User: The site on this dihydrodipicolinate reductase from Alkalicaulis satelles mixes charged, aliphatic and aromatic side chains, largely on strands. How can a nanobody cover such a surface without stranding a charge away from water?
The target is: MKTVLFGAASALLLAAASFASPAGQVFEVTETNTAYTVSFDAEGGYVIETADGSATGVWTLEEGVLCLTAADTGENRCAPWTDLEVGQSDVTTDWSEDGAAISITRIE
The starting nanobody, numbered sequentially along its chain, is: EVQLVESGGGLVQAGGSLGLSCSASGLTLSTKATGWYRQAPGKQREFVARIFSNGRIDYADTVKGRFTISRDNAKNTVYLQMNSLKPEDTAVYYCSSRLDGLVYYWGQGTLVTVSS

The two are predicted to dock like this:
Amino acid sequence: MKTVLFGAASALLLAAASFASPAGQVFEVTETNTAYTVSFDAEGGYVIETADGSATGVWTLEEGVLCLTAADTGENRCAPWTDLEVGQSDVTTDWSEDGAAISITRIE
Amino acid sequence: EVQLVESGGGLVQAGGSLGLSCSASGLTLSTKATGWYRQAPGKQREFVARIFSNGRIDYADTVKGRFTISRDNAKNTVYLQMNSLKPEDTAVYYCSSRLDGLVYYWGQGTLVTVSS
């Protein structure tokens, strides 16, 4: 890919629409022995679904930082937002307080 | 099935002490961040104390110096020793274990009442 460094036109040459937020996206997250999904809606809500139940909260995205606030605790956790295509995966420690890596795959 | 079961709640006079325990089945507490939250009537659930898998401990400012969290890995149990209790400590205390991510498991809660 040749980069044309004049204004916002370079962002449009990626052919993929610029993806400013997780709205409407669904991710499968895999930890040590556990997998769950995280779904983001366009109204700032998220839902986590596990084999044992679900949890909800609110999300915000400001300056490339995604913050999640759990409805049941009010606890806030933030990490850099990484745009993924459907089917792409990332391995990160950004969401773990004890440094454990998780695998995140965008499935929708 | 994951279960967290709290015990040790009861009525105690201000200035007194009470020990809570949280026993787990279906998960290993030593590999998770496990701790205590509390909820007074009409209030939002609030953090009290947490012990991380690596042994790091966090306390809420309102309980530092009075409460001590500990873990017994052989019994798969987390404890909360509460000293110098105040009427403001009256609440239902919940054990919670957090997976390596965004998911929490919760116990049913145990009531602590501190009378003045």
């Amino acid at each position: 890919m040749k980069t044309v460094l004049f204004g916002a036109a370079s962002a449009l040459l990626l052919a993929a629409a610029s993806f400013a937020s997780p709205a409407g996206q669904v991710f499968e997250v895999t930890e040590t022995n556990t997998a769950y999904t995280v779904s983001f809606d366009a109204e700032g809500g998220y839902v986590i679904e596990t084999a044992d139940g679900s949890a909800t909260g609110v999300w915000t995205l400001e300056e490339g930082v995604l913050c999640l606030t759990a409805a049941d605790t009010g606890e806030n956790r933030c990490a850099p937002w990484t745009d993924l295509e459907v089917g792409q995966s990332d391995v990160t420690t950004d969401w773990s307080e004890d440094g454990a890596a998780i695998s995140i795959t965008r499935i929708e | 099935e994951v279960q967290l079961v709290e015990s040790g709640g009861g009525l105690v006079q201000a200035g007194g002490s009470l020990g809570l325990s949280c026993s787990a089945s279906g998960l290993t507490l030593s590999t998770k961040a496990t701790g205590w939250y509390r909820q007074a009537p009409g209030k939002q659930r609030e953090f009290v104390a947490r012990i991380f898998s690596n042994g790091r401990i966090d306390y809420a400012d309102t309980v530092k110096g009075r409460f001590t969290i500990s873990r017994d890995n052989a019994k798969n149990t987390v404890y909360l020793q509460m000293n110098s209790l105040k009427p403001e400590d009256t609440a239902v205390y919940y054990c919670s274990s957090r997976l390596d991510g965004l998911v929490y498991y919760w116990g049913q809660g145990t009531l602590v009442t501190v009378s003045s």

Reply: Each substitution tests that against the working design, the best sequence so far, initially one with no reliable pose. All structures and outcomes here are computed predictions, with no binding measurements behind them.

User: What does Y104->H do in the nanobody's CDR3?

Reply: It is predicted to be harmless, but no help. Neither ring yields a dependable pose, so there are no contacts to interpret. Y104 stays.

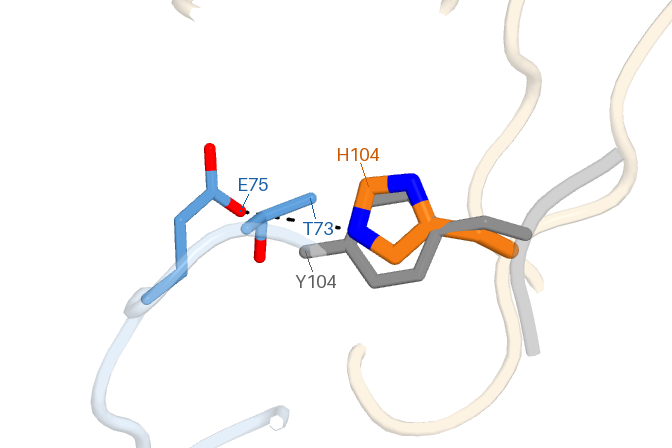
Y104->H near target T73 and E75, with the old side chain gray, the new one orange and target residues blue. The close-ups each come from a single predicted structure, whose polar contacts are dashed; the text goes by what most predictions agree on, which may be fewer bonds.

User: And R98->F, also in CDR3?

Reply: Predicted binding is essentially unchanged. Trading a positive charge for an aromatic ring leaves the placement uncertain, and R98 is retained.

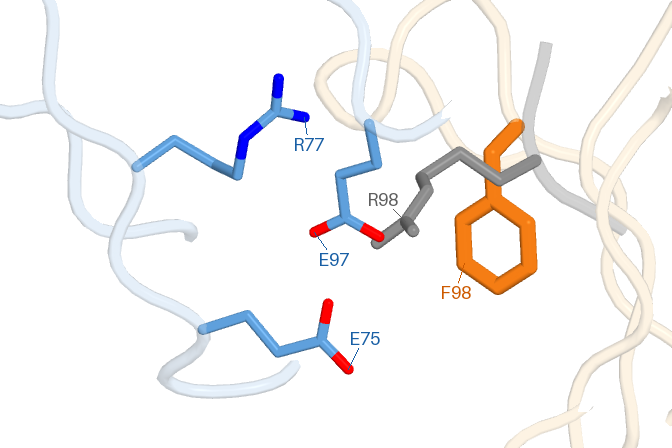
R98->F with target E75, R77 and E97.

User: What about G101->L, in the middle of that loop?

Reply: The modelled interface improves, and L101 enters the working design. A credible pose appears, with the leucine against target Y36, L68 and W95. Glycine has no side chain to offer this hydrophobic patch, so leucine probably supplies an anchor.

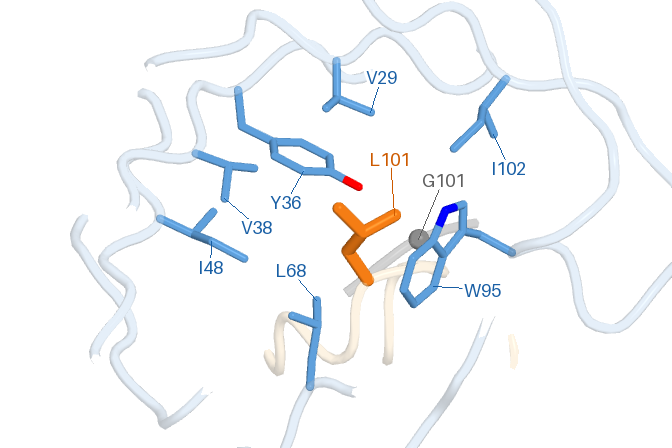
G101->L amid target residues including Y36, L68 and W95.

User: How does L102->F fare next door?

Reply: It is predicted to weaken binding, so L102 stays. Leucine touches target A70, N76 and R77, and phenylalanine adds L68 and E75. However, binder L101 loses target L68, and binder V2 loses its backbone hydrogen bond to target D52. The larger ring may gain its contacts at other residues' expense.

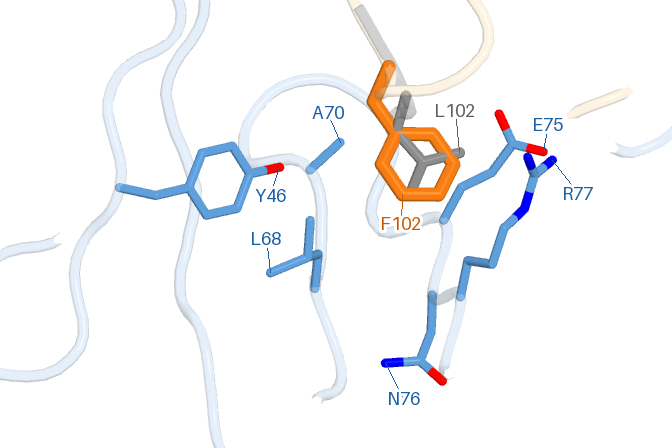
L102->F with target L68, A70, E75, N76 and R77.

User: What happens with D100->V in CDR3?

Reply: This is predicted to improve binding greatly, and it is carried forward. Aspartate forms a salt bridge with target R77 but lies close to the like charges of E31 and E97. Valine instead rests against target E31, T34 and Y36 in a shifted pose. Binder V2 leaves target D52, while framework Q44 and R45 gain hydrogen bonds to the backbone of target A71 and D72, respectively. Relieving repulsion and adding nonpolar packing plausibly outweigh the lost salt bridge.

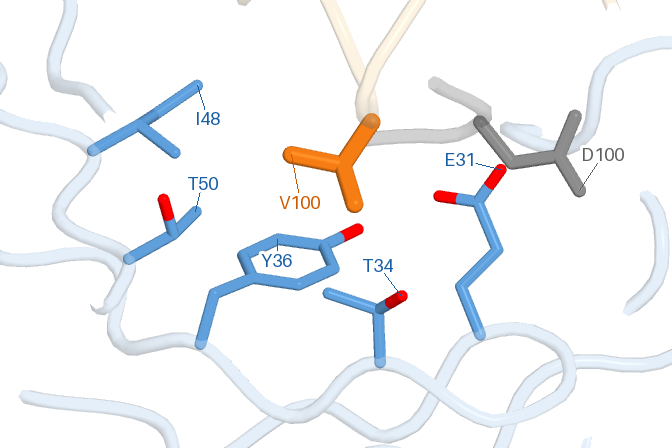
D100->V with target E31, T34 and Y36, the old binder overlaid on the new pose.

User: And V100->E at the same position?

Reply: The modelled interface deteriorates, and V100 is kept. The pose moves again: glutamate gives up target T34 and Y36 and sits near the acidic E31 and D98, while the framework hydrogen bonds from binder Q44 and R45 disappear. Both acids fare worse than valine, suggesting that negative charge is poorly suited beside target E31.

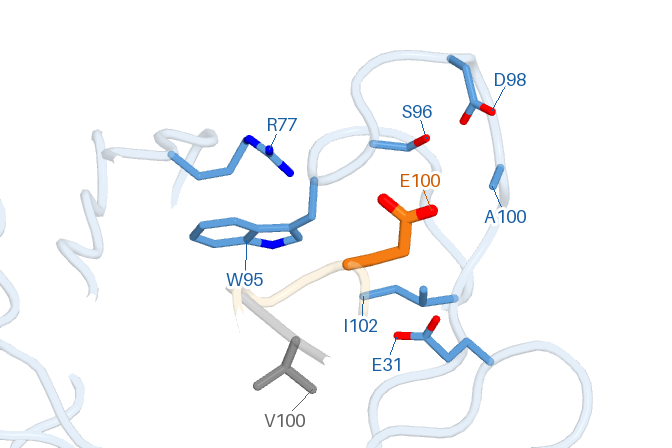
V100->E with target E31, R77, S96, D98 and I102, the old binder overlaid on the new pose.

User: What does L101->M do?

Reply: It is predicted to impair binding. In the current pose, leucine reaches target I48, R77 and W95, whereas methionine keeps only W95, and binder R45 loses its backbone bond to target D72. Branched leucine seems to fill this space better than a flexible, unbranched chain, and it remains.

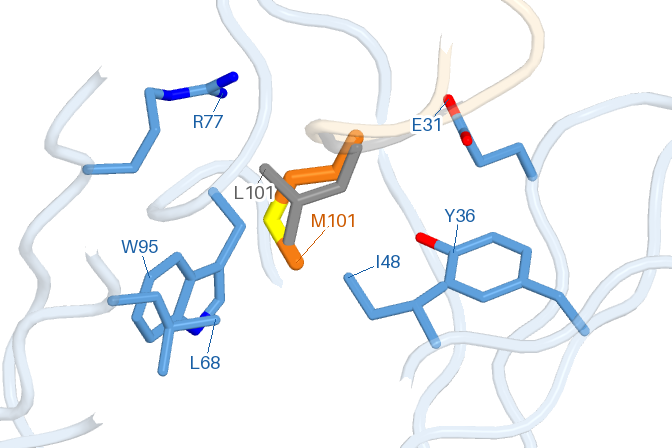
L101->M among target residues including I48, R77 and W95.

User: How about R98->K?

Reply: The swap is predicted to be harmless, without any advantage. Arginine forms salt bridges with target E31 and E97, and lysine keeps only the one to E31. Binder L101 gains a backbone hydrogen bond to target E31 but loses I48, so the changes may offset each other. R98 stays.

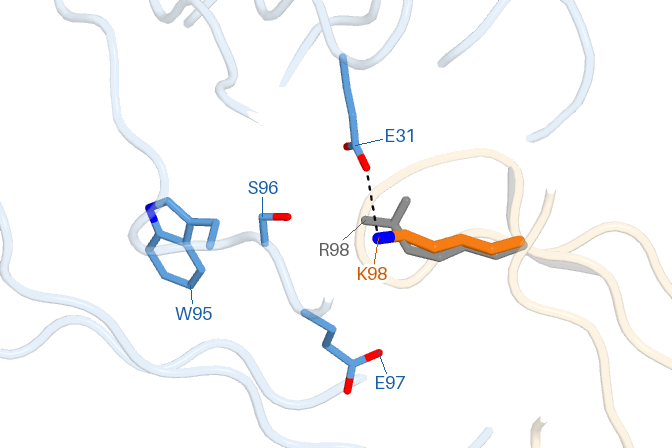
R98->K with target E31, W95, S96 and E97.

User: What comes of L99->I in CDR3?

Reply: It is predicted to strengthen binding and joins the working design. Leucine touches target T50 and D52, and isoleucine only D52, so the contacts do not explain the gain. Branching close to the backbone might favor the loop's bound shape, but that is conjecture.

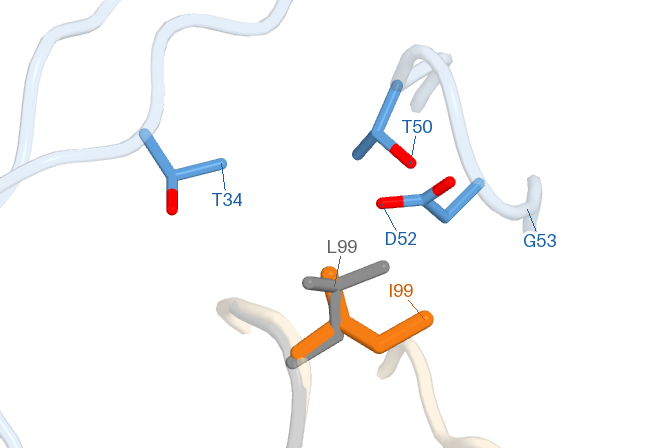
L99->I with target T34, T50, D52 and G53.

User: And F52->Y, over in CDR2?

Reply: The modelled interface is about as good as before. Either ring lies against target E97, and the added hydroxyl picks up no hydrogen bond to the target. The binder keeps F52.

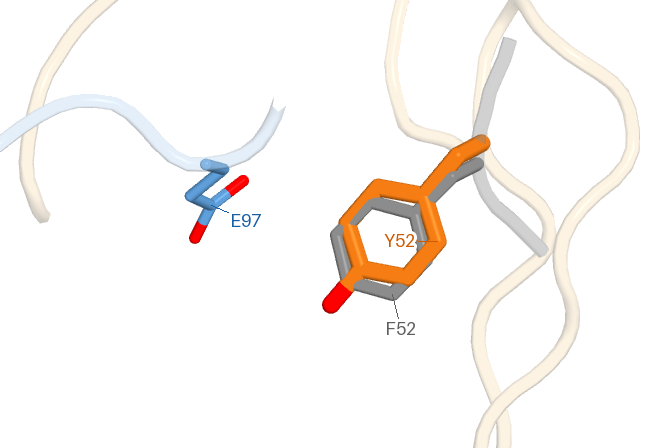
F52->Y beside target E97.

User: What does L102->D do in CDR3?

Reply: It is predicted to be very harmful, and L102 is retained. Leucine now lies against target L68 and R77. Aspartate exchanges these for a hydrogen bond to Y46 and contact with A70, while binder R98 comes close to the like charge of target R77. The hydrogen bond probably cannot repay the lost packing and the cost of stripping water from a carboxylate.

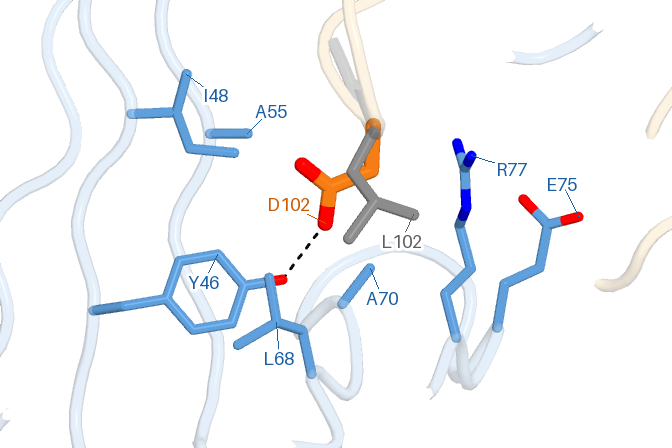
L102->D with target Y46, L68, A70 and R77.

User: What about A33->P in CDR1?

Reply: Predicted binding hardly moves. Both residues only graze target E97, and although binder L101 loses target I48, this peripheral position appears to tolerate proline. A33 stays.

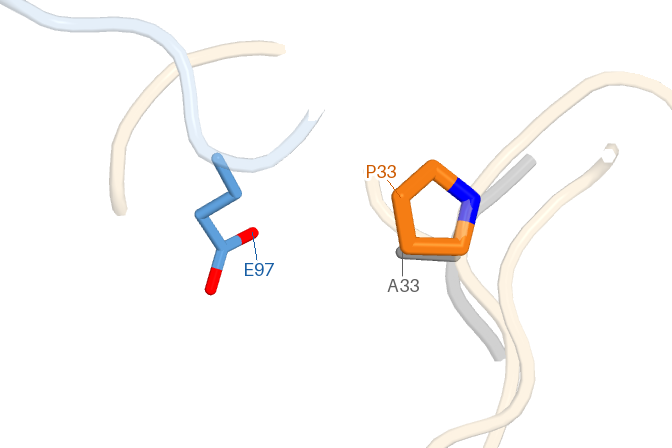
A33->P near target E97.

User: How does V103->A fare in CDR3?

Reply: The modelled interface deteriorates sharply, so V103 remains. Valine sits on target I48, G53 and S54, whereas alanine only brushes I48 and A55. Nearby contacts rearrange too, with binder I99 losing target D52 and binder L101 losing target R77. A methyl group is probably too small to seat the loop here.

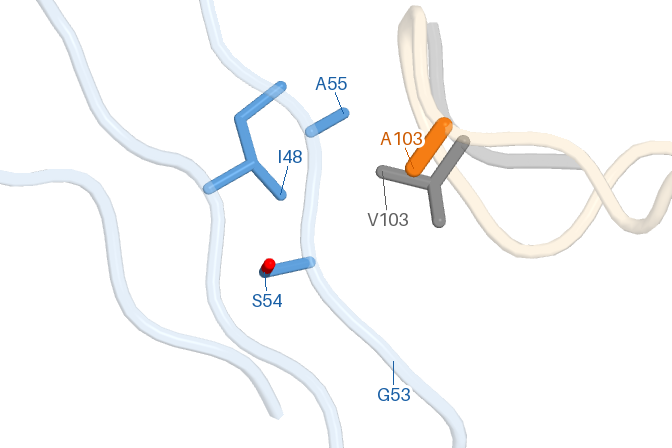
V103->A with target I48, G53, S54 and A55.

User: And R98->L?

Reply: This is predicted to be harmless, and R98 again stays. Leucine still touches target E97 but forms no salt bridge with it or E31, while binder I99 and V103 pick up target T50 and A55, respectively. Together with the lysine variant, this suggests those salt bridges bring little net benefit.

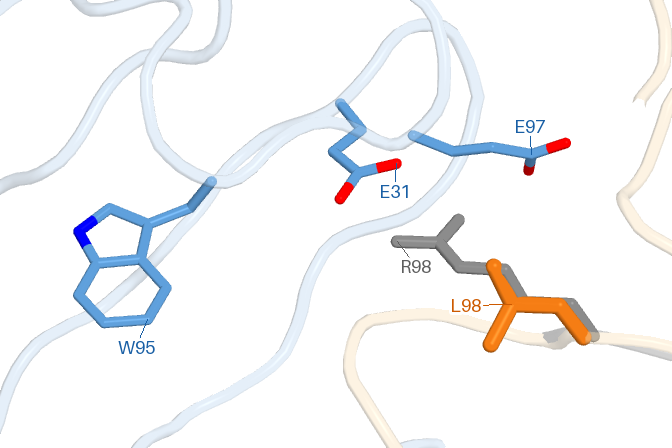
R98->L with target E31, W95 and E97.

User: What happens with V103->I?

Reply: It is predicted to weaken binding greatly, and valine is kept. Isoleucine preserves the contacts with target I48, G53 and S54 and adds A55, so lost packing is not the explanation. Binder R98 does end up near the like charge of target R77, hinting that the extra bulk displaces the loop. With alanine also poor, the fit seems tightly limited by size.

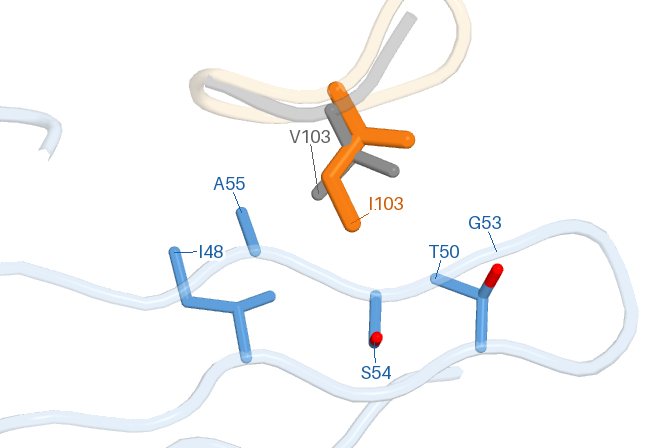
V103->I with target I48, T50, G53, S54 and A55.

User: And L102->N?

Reply: The variant is predicted to impair binding severely, so L102 stays. Like aspartate, asparagine hydrogen-bonds to target Y46 and touches A70, giving up L68 and R77. Binder L101 also loses target R77, which binder R98 again approaches. Since a neutral amide fares badly too, the likely problem is a short polar group replacing leucine, more than charge itself.

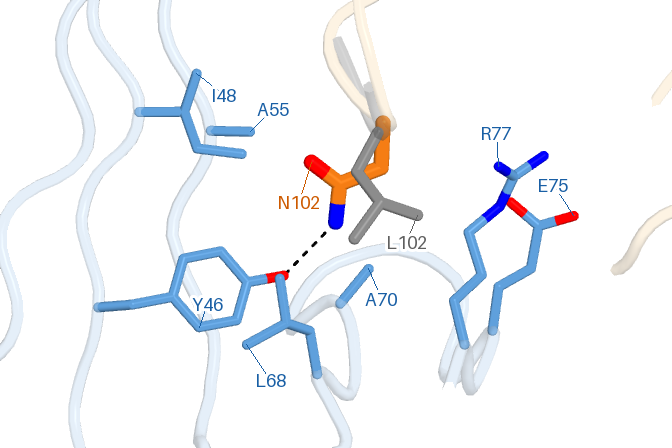
L102->N with target Y46, L68, A70 and R77.

User: Which design comes out best overall?

Reply: The one carrying L99->I + D100->V + G101->L, which has a confidently modelled interface and is predicted to bind far better than the start.
Its sequence is: EVQLVESGGGLVQAGGSLGLSCSASGLTLSTKATGWYRQAPGKQREFVARIFSNGRIDYADTVKGRFTISRDNAKNTVYLQMNSLKPEDTAVYYCSSRIVLLVYYWGQGTLVTVSS

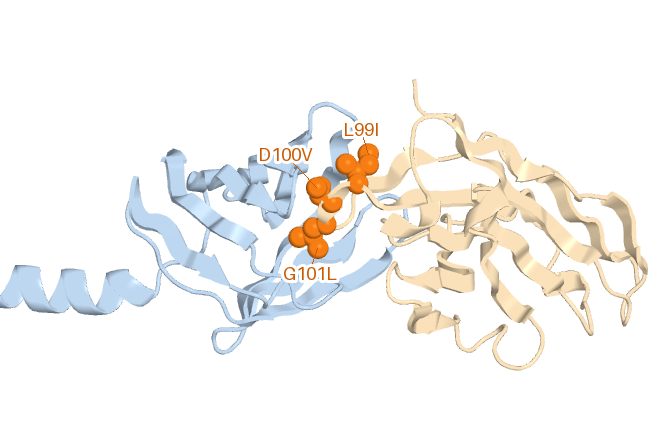
The final complex, with the target pale blue, the binder pale orange and side chains that differ from the start as orange spheres.

User: So what does this target want from a binder?

Reply: The predictions favor a run of aliphatic CDR3 side chains, each matched in shape to its place. Binder V100 covers target E31, T34 and Y36; L101 meets I48, R77 and W95; L102 lies on L68 and R77; and V103 fits against I48, G53 and S54. At binder position 99, beside target D52, isoleucine is preferred to leucine for unclear reasons.

Polar contacts surround this core: binder Y37, R50 and Y104 engage target E75, binder Y105 hydrogen-bonds to target D52, and binder Q44 to the backbone of target A71. No variant isolates their value in this pose. Binder positions 33, 52 and 98 tolerate the substitutions tried, even when salt bridges are lost.

The predictions argue against acids at binder position 100, glycine or methionine at 101, short polar residues at 102, and either shrinking or enlarging valine at 103. Phenylalanine at 102 is also disfavored, though tried only in the earlier pose. Extra contacts alone are a poor guide here, since the favored side chains appear to be those that fit without disturbing their neighbors.